# Designing a minibinder against PrtN

The target was the pyocin activator protein PrtN, of which the sequence used here may cover only one domain. The site was a largely hydrophobic surface formed by the start of the chain, the first helix and several nearby loops. The binder was a 74-residue miniprotein with two helices.

Target sequence: MKIDTATALLIKYQTPTPLLTEVAQQYFPHIAERELKGRAARQDLPFPVFKIDKSKKAPYYVHLSALAAWIDKQQKAAENDFSAFS

Starting binder sequence: DSGGSSEDREELRAFIRFLREIIRMLKRKAADAYRKYEESGDPDLRRFYASHPEFYLEKLRELVEQLEEALRRL

Folding the sequences together gives this model.
């Protein structure tokens, strides 16, 4: 593939900073929204998240660069595991 | 035809069409992001949108370079 992960994610989400809830539908469908918000507030997700303002109701966002880095790291770890059992 | 088979050239042409479509999309998104940045009076919103145009422009540069290379191979 000639395009990087961040560009592919940009095509998918149509923004450099998608909502965390949209990202989680794809990557953490097993986590309920209340628990997801708790993890976000503690920065207990595998990538940094942020709000535009500090309002309690404000949604969290993810920067595509951070999401792409996490995805690439997961792919590398999977390749290492695959090689160990080959 | 330096790329080899006619199938290889058709794949390259398809990739060029794909790159052109994505570049067009990114140009529209960059223009919209710049407008949103300029229109934002709230400091938090300005900070939020400030990274959007730069991100799109960075990706545009990268894709234009790939397009130029692909065209040279065609």
């Amino acid at each position: 593939m000639k395009i990087d992960t961040a560009t592919a994610l940009l095509i998918k989400y149509q923004t450099p900073t998608p909502l965390l809830t949209e990202v989680a539908q794809q990557y953490f469908p097993h986590i309920a929204e209340r628990e997801l918000k708790g993890r976000a507030a503690r920065q207990d997700l595998p990538f940094p998240v942020f709000k535009i303002d500090k309002s309690k109701k404000a949604p969290y966002y993810v920067h595509l660069s951070a999401l792409a880095a996490w995805i690439d790291k997961q792919q590398k770890a999977a390749e290492n595991d695959f090689s160990a059992f080959s | 035809d330096s790329g080899g088979s006619s199938e290889d050239r058709e794949e390259l042409r398809a990739f060029i069409r794909f790159l052109r479509e994505i570049i067009r999309m990114l140009k529209r998104k960059a223009a919209d992001a710049y407008r949103k940045y300029e229109e934002s009076g709230d400091p938090d919103l300005r900070r939020f949108y400030a990274s959007h145009p730069e991100f799109y422009l960075e990706k545009l540069r990268e894709l234009v370079e790939q397009l130029e290379e692909a065209l040279r191979r065609l």

On the target, the site included the N-terminal residues M1 to D4, the helical residues A6, T7, L10 and I11, and the loop from Q14 to T17. Target F50, I52, Y61, H63 and L64 contributed from further along the chain.

All structures and binding effects described here came from computation, not experiment. A script chose the substitutions, all of them in the binder. Each mutant was built on, and compared with, the best design up to that point, called the baseline.

## 1. F48M+H52V

Both positions lay in the binder's second helix. F48 rested against target T17, F50, I52 and Y61, while H52 touched target P16 and formed a hydrogen bond with target T17.

The predicted outcome of F48M+H52V was a large loss of binding, and the baseline stayed as it was. The mutant could not be placed reliably on the target. Methionine lacks the flat ring of phenylalanine, and valine cannot make a side-chain hydrogen bond. Either change could have been responsible, and this mutant did not separate them.

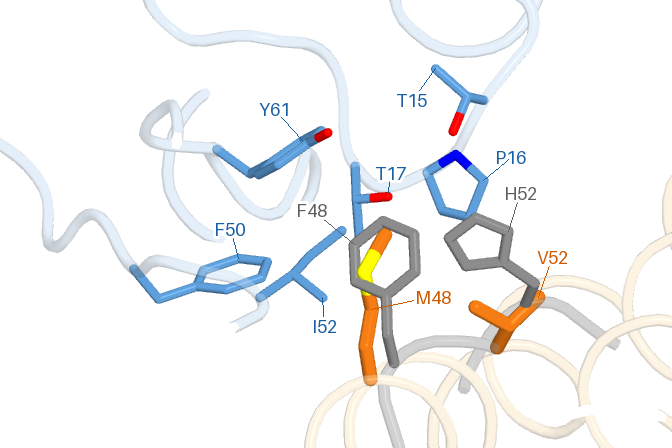
F48M+H52V near target P16, T17, F50, I52 and Y61, with old side chains in gray, new ones in orange and target residues in blue. The close-ups each come from a single predicted structure, whose polar contacts are dashed; some don't hold up in repeat predictions, and the text doesn't count them.

## 2. F55Y

F55, in the binder's second helix, lay against target L10 and P16.

When F55Y was applied, modelled contact with the target weakened severely, so the substitution was dropped. No dependable binding arrangement emerged. Tyrosine differs from phenylalanine only by a hydroxyl, which suggested that this nonpolar spot had either no room for the extra group or no hydrogen-bonding partner for it.

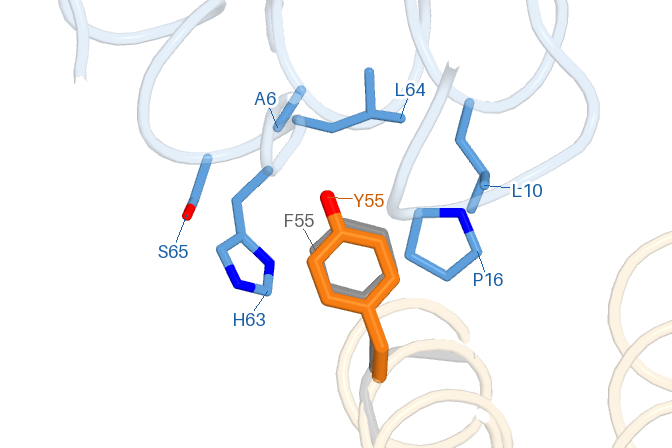
F55Y with target A6, L10, P16, H63, L64 and S65.

## 3. L45I

Binder L45, also in the second helix, made hydrophobic contact with target I52.

L45I was expected to weaken the complex, and it was not kept. The new isoleucine only grazed target I52. Elsewhere, binder M25 gained a contact with target Q14, and binder F18 lost its contact with target I3. Isoleucine is the same size as leucine but branches closer to the backbone, so its shape probably suited this contact less well.

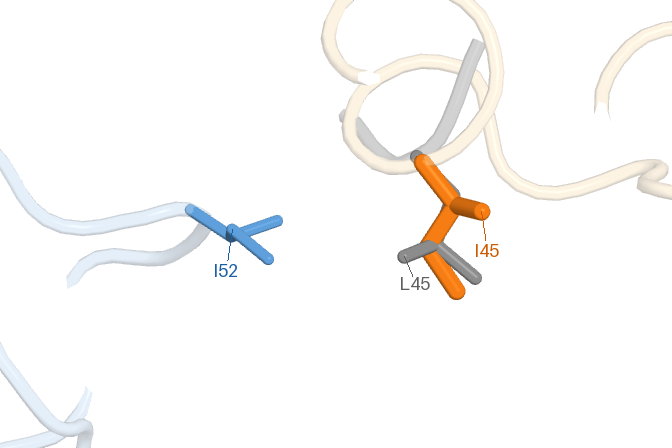
L45I beside target I52.

## 4. M25L

M25 sat in the binder's first helix and leaned on target I11.

The computed outcome of M25L was no real change in binding, and the baseline kept methionine. Leucine gave up the contact with target I11 and just brushed target Q14. That particular contact apparently contributed little, perhaps because binder I22 also covered target I11.

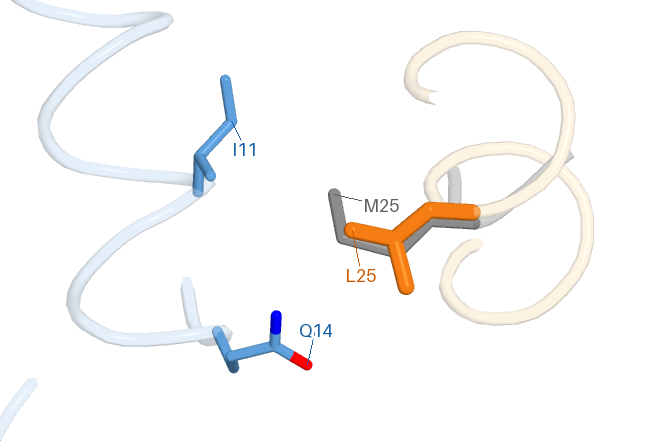
M25L with target I11 and Q14.

## 5. L12I+E62K

L12, in the binder's first helix, had no consistent contact with the target. E62, in the second helix, sat close to target D4, which put like charges side by side.

With L12I+E62K applied, predicted binding strengthened, and this mutant became the baseline. Binder I12 now touched target M1, and binder K62 formed a salt bridge with target D4. Turning a repulsion into an attraction was a plausible source of the gain, as was the added hydrophobic contact. Because the substitutions arrived together, neither could be credited alone.

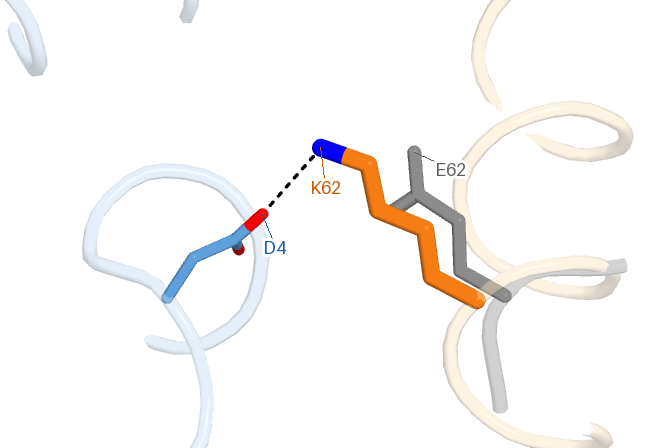
E62K next to target D4.

## 6. F48I

In the new baseline, binder F48 still spanned target T17, F50, I52 and Y61.

F48I was expected to weaken the complex, and phenylalanine was retained. Isoleucine held on to target F50 but lost the other partners. Hydrophobic character alone did not seem sufficient here: a smaller, branched side chain probably could not cover the patch as a broad aromatic ring did.

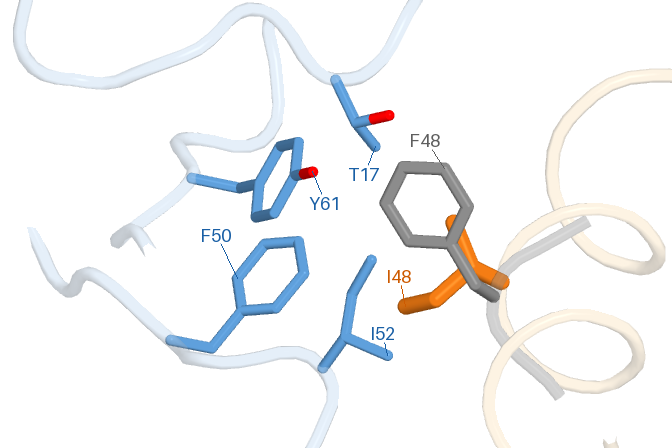
F48I among target T17, F50, I52 and Y61.

## 7. I12A+D44E

Binder I12 touched target M1, and binder D44, in the second helix, lay against target I52.

The modelled outcome of I12A+D44E was a loss of binding, so neither substitution was carried forward. Alanine made no lasting contact with the target, and glutamate only skimmed target I52. Alanine was probably too short to reach target M1, while glutamate kept the charge of aspartate on a longer, more mobile chain. Either loss of contact, or both, could have accounted for the result.

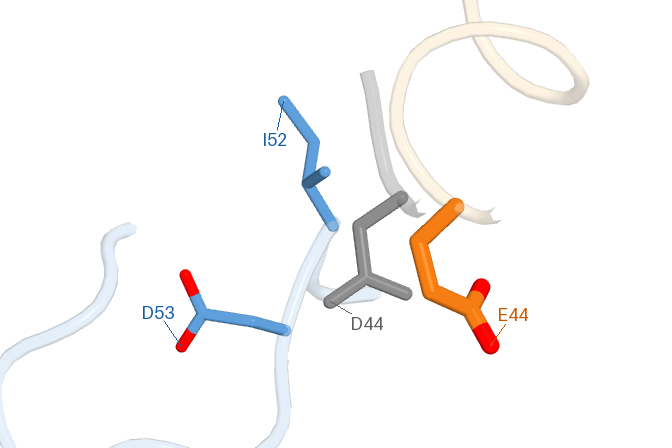
D44E near target I52 and D53.

## 8. F55L

In this baseline, binder F55 touched target L64 as well as target L10 and P16.

When F55L was applied, computed binding persisted essentially unchanged, and the baseline kept F55. Leucine maintained the contacts with target L10 and P16 but not L64, and binder K59 picked up a contact with target L10. Taken with F55Y, this suggested that the position needed a nonpolar side chain that fitted, and that an aromatic ring was optional.

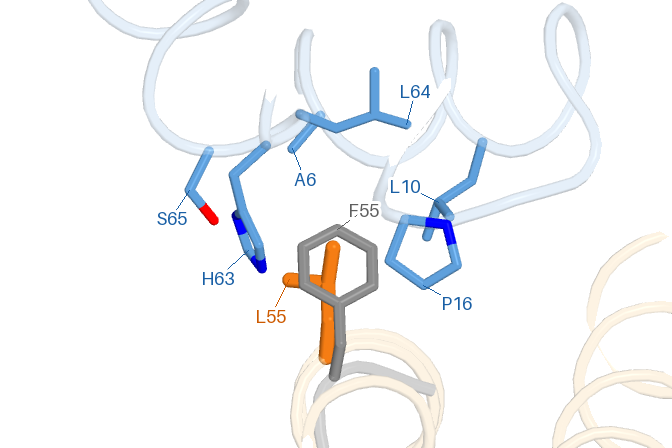
F55L with target A6, L10, P16, H63, L64 and S65.

## 9. K59R

K59, in the binder's second helix, formed a salt bridge with target D4.

K59R was expected to strengthen the complex, and it joined L12I+E62K in the baseline. Arginine preserved the salt bridge and also lay against target A6 and T7. In addition, binder K29 gained a hydrogen bond to the backbone of target Q14, and binder F55 reached target A6. The longer side chain, with its flat guanidinium group, probably helped by covering more of the target helix while still pairing with the aspartate.

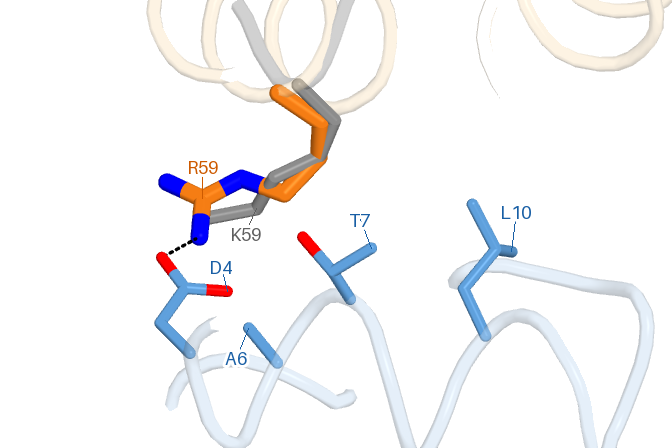
K59R with target D4, A6, T7 and L10.

## 10. F48T

Binder F48 continued to bridge target T17, F50, I52 and Y61.

The predicted outcome of F48T was a loss of binding, leaving the baseline in place. Threonine touched only target I52. Binder F55 gained a contact with target H63, but binder K29 lost its hydrogen bond to the backbone of target Q14. Like isoleucine before it, this small, branched and partly polar residue probably left too much of the patch uncovered.

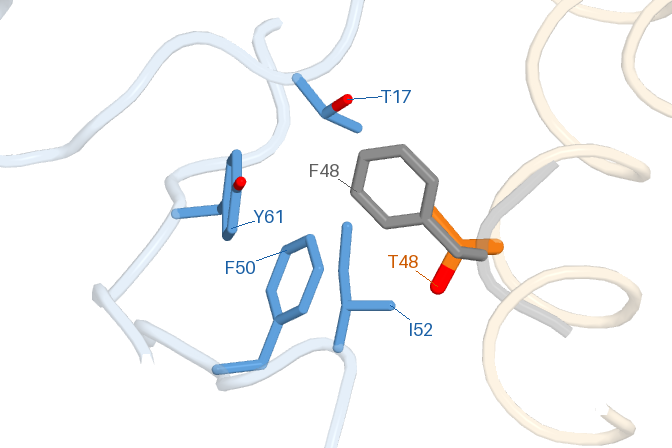
F48T among target T17, F50, I52 and Y61.

## 11. L26I

L26, in the binder's first helix, rested on target L10.

When L26I was applied, the modelled interaction strengthened, and the substitution was added to the baseline. Isoleucine rested on the same target residue, so the contacts did not explain the gain. A subtly better fit against target L10 or between the binder's helices was possible. The same exchange had lowered predicted binding at position 45, so its effect seemed to depend on the local surroundings.

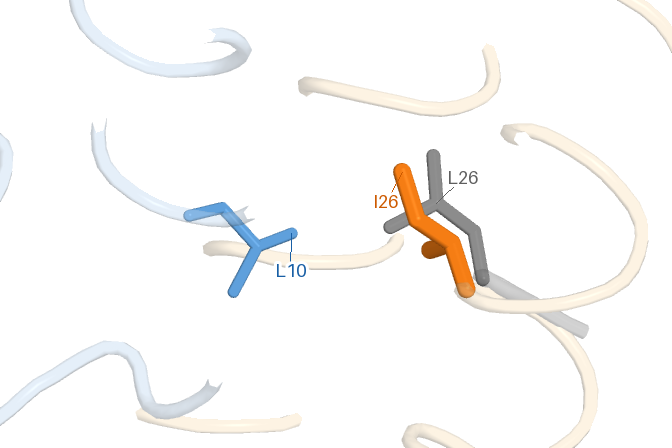
L26I against target L10.

## 12. S6A

S6, near the start of the binder's first helix, had no regular contact with the target.

S6A was expected to leave the complex much as it was, and it was not adopted. Alanine likewise stayed clear of the target. It generally favors helices more than serine does, but any such benefit did not show at this distance from the interface.

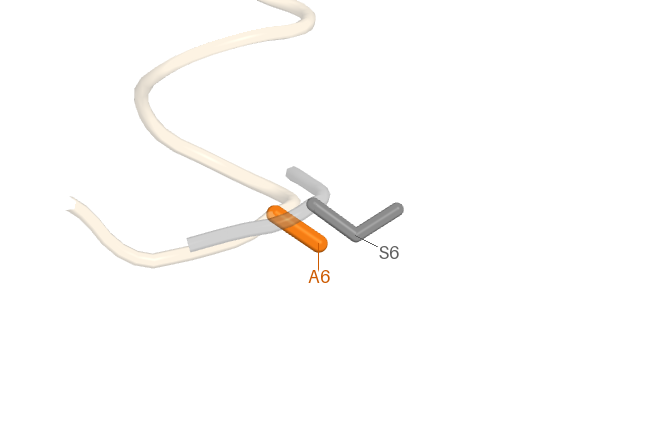
S6A, with no target residue near enough to be drawn.

## 13. F18L

F18, in the binder's first helix, touched target I3.

The computed outcome of F18L was no appreciable change in binding, so F18 remained. Leucine made no persistent target contact, while binder F55 gained one with target H63. The contact with target I3 appeared to be dispensable, or its loss was offset elsewhere. Unlike F48, this phenylalanine could be replaced by a smaller residue at little predicted cost.

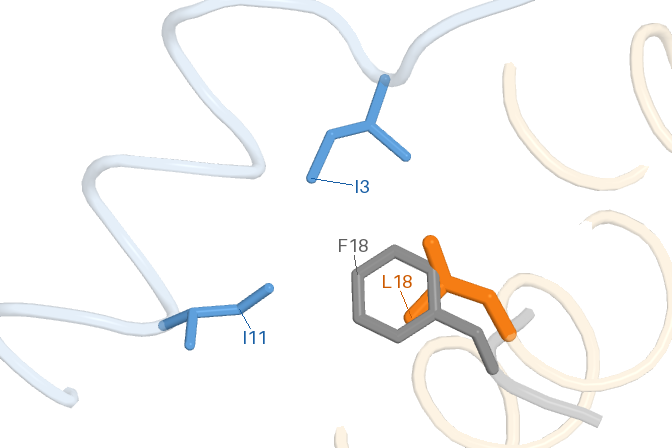
F18L near target I3 and I11.

## 14. G4L+D44G

G4, at the beginning of the binder's first helix, had no stable contact with the target. Binder D44 lay against target I52.

With G4L+D44G applied, predicted binding weakened sharply, and both substitutions were discarded. The model gave no trustworthy placement of the binder. Glycine at position 44 removed a side chain that touched the target and may have loosened the second helix. However, leucine at position 4 could also have altered the fold, so the cause remained unresolved.

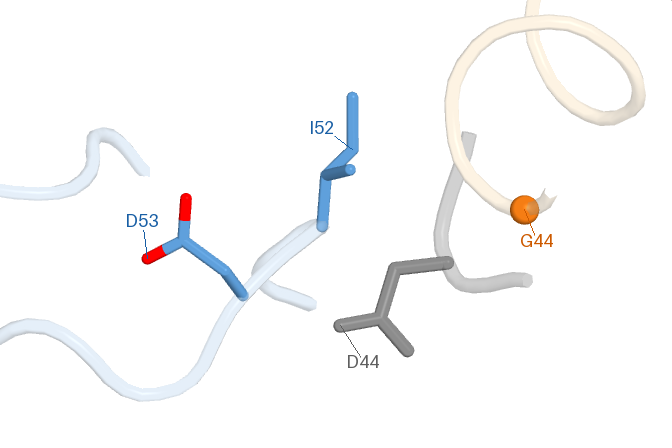
D44G near target I52 and D53.

## 15. S51E

S51, in the binder's second helix between F48 and H52, made only glancing contact with target T17 and H63.

S51E was expected to weaken the complex greatly, and serine stayed. The mutant had no reliably predicted bound structure. A likely explanation was that serine occupied a tight space, where the longer glutamate would crowd the target or bury a charge. Even a position with little contact could thus be sensitive to substitution.

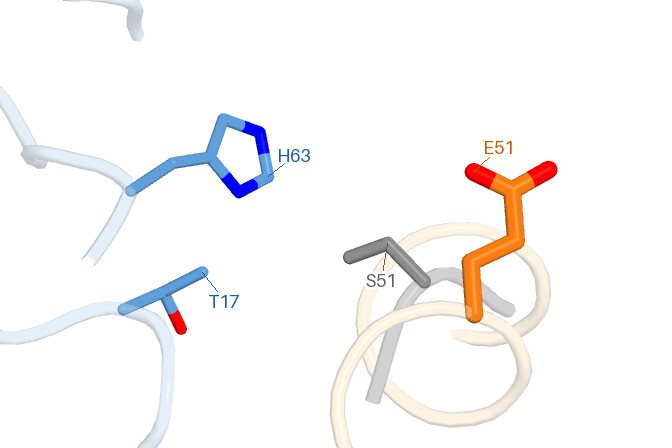
S51E, laid onto the baseline's pose, with target T17 and H63.

## 16. V64T

Binder V64, in the second helix, made no sustained contact with the target.

The predicted outcome of V64T was no real change in binding, and the baseline kept valine. Threonine also stayed off the target, although binder L45 lost its contact with target I52. Threonine resembles valine in shape, which probably made the added polarity tolerable outside the interface.

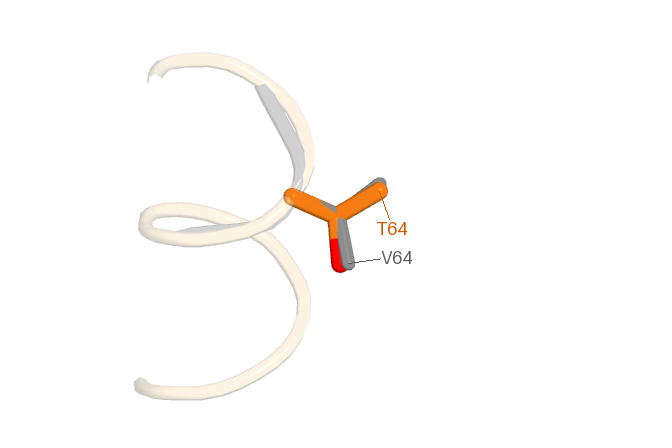
V64T, with no target residue within drawing range.

## The final design and what the target favored

The best design was mutant 11, which carried L12I+L26I+K59R+E62K. Its predicted binding was far better than that of the starting design, and its interface was modelled with confidence.

Final binder sequence: DSGGSSEDREEIRAFIRFLREIIRMIKRKAADAYRKYEESGDPDLRRFYASHPEFYLERLRKLVEQLEEALRRL

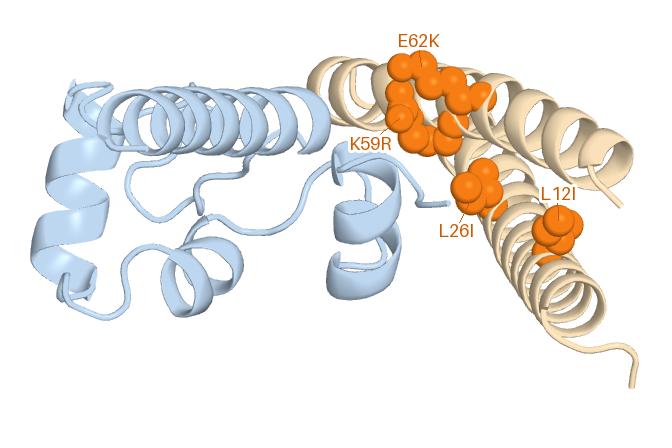
The final complex, with the target in pale blue, the binder in pale orange and the side chains that differ from the start as orange spheres.

The predictions favored a hydrophobic interface carried largely by the binder's second helix. Position 48 did best with a broad phenylalanine ring across target T17, F50, I52 and Y61. Position 55 accepted phenylalanine or leucine against target L10 and P16. Leucine was preferred to isoleucine at position 45, and the reverse held at position 26. Positions 18 and 25 each tolerated leucine.

Around target D4, the favored design was positively charged, with arginine at binder position 59 and lysine at 62, although the lysine was only assessed together with I12, which touched target M1. Binder K29, H52 and Q66 supplied hydrogen bonds to target Q14, T17 and the K2 backbone, respectively, but their individual importance was not established.

The predictions argued against small branched residues at binder position 48, tyrosine at 55 and glutamate in place of the small serine at 51. They also gave reason for caution about replacing D44 or H52, with the caveat that both were only ever changed alongside another residue.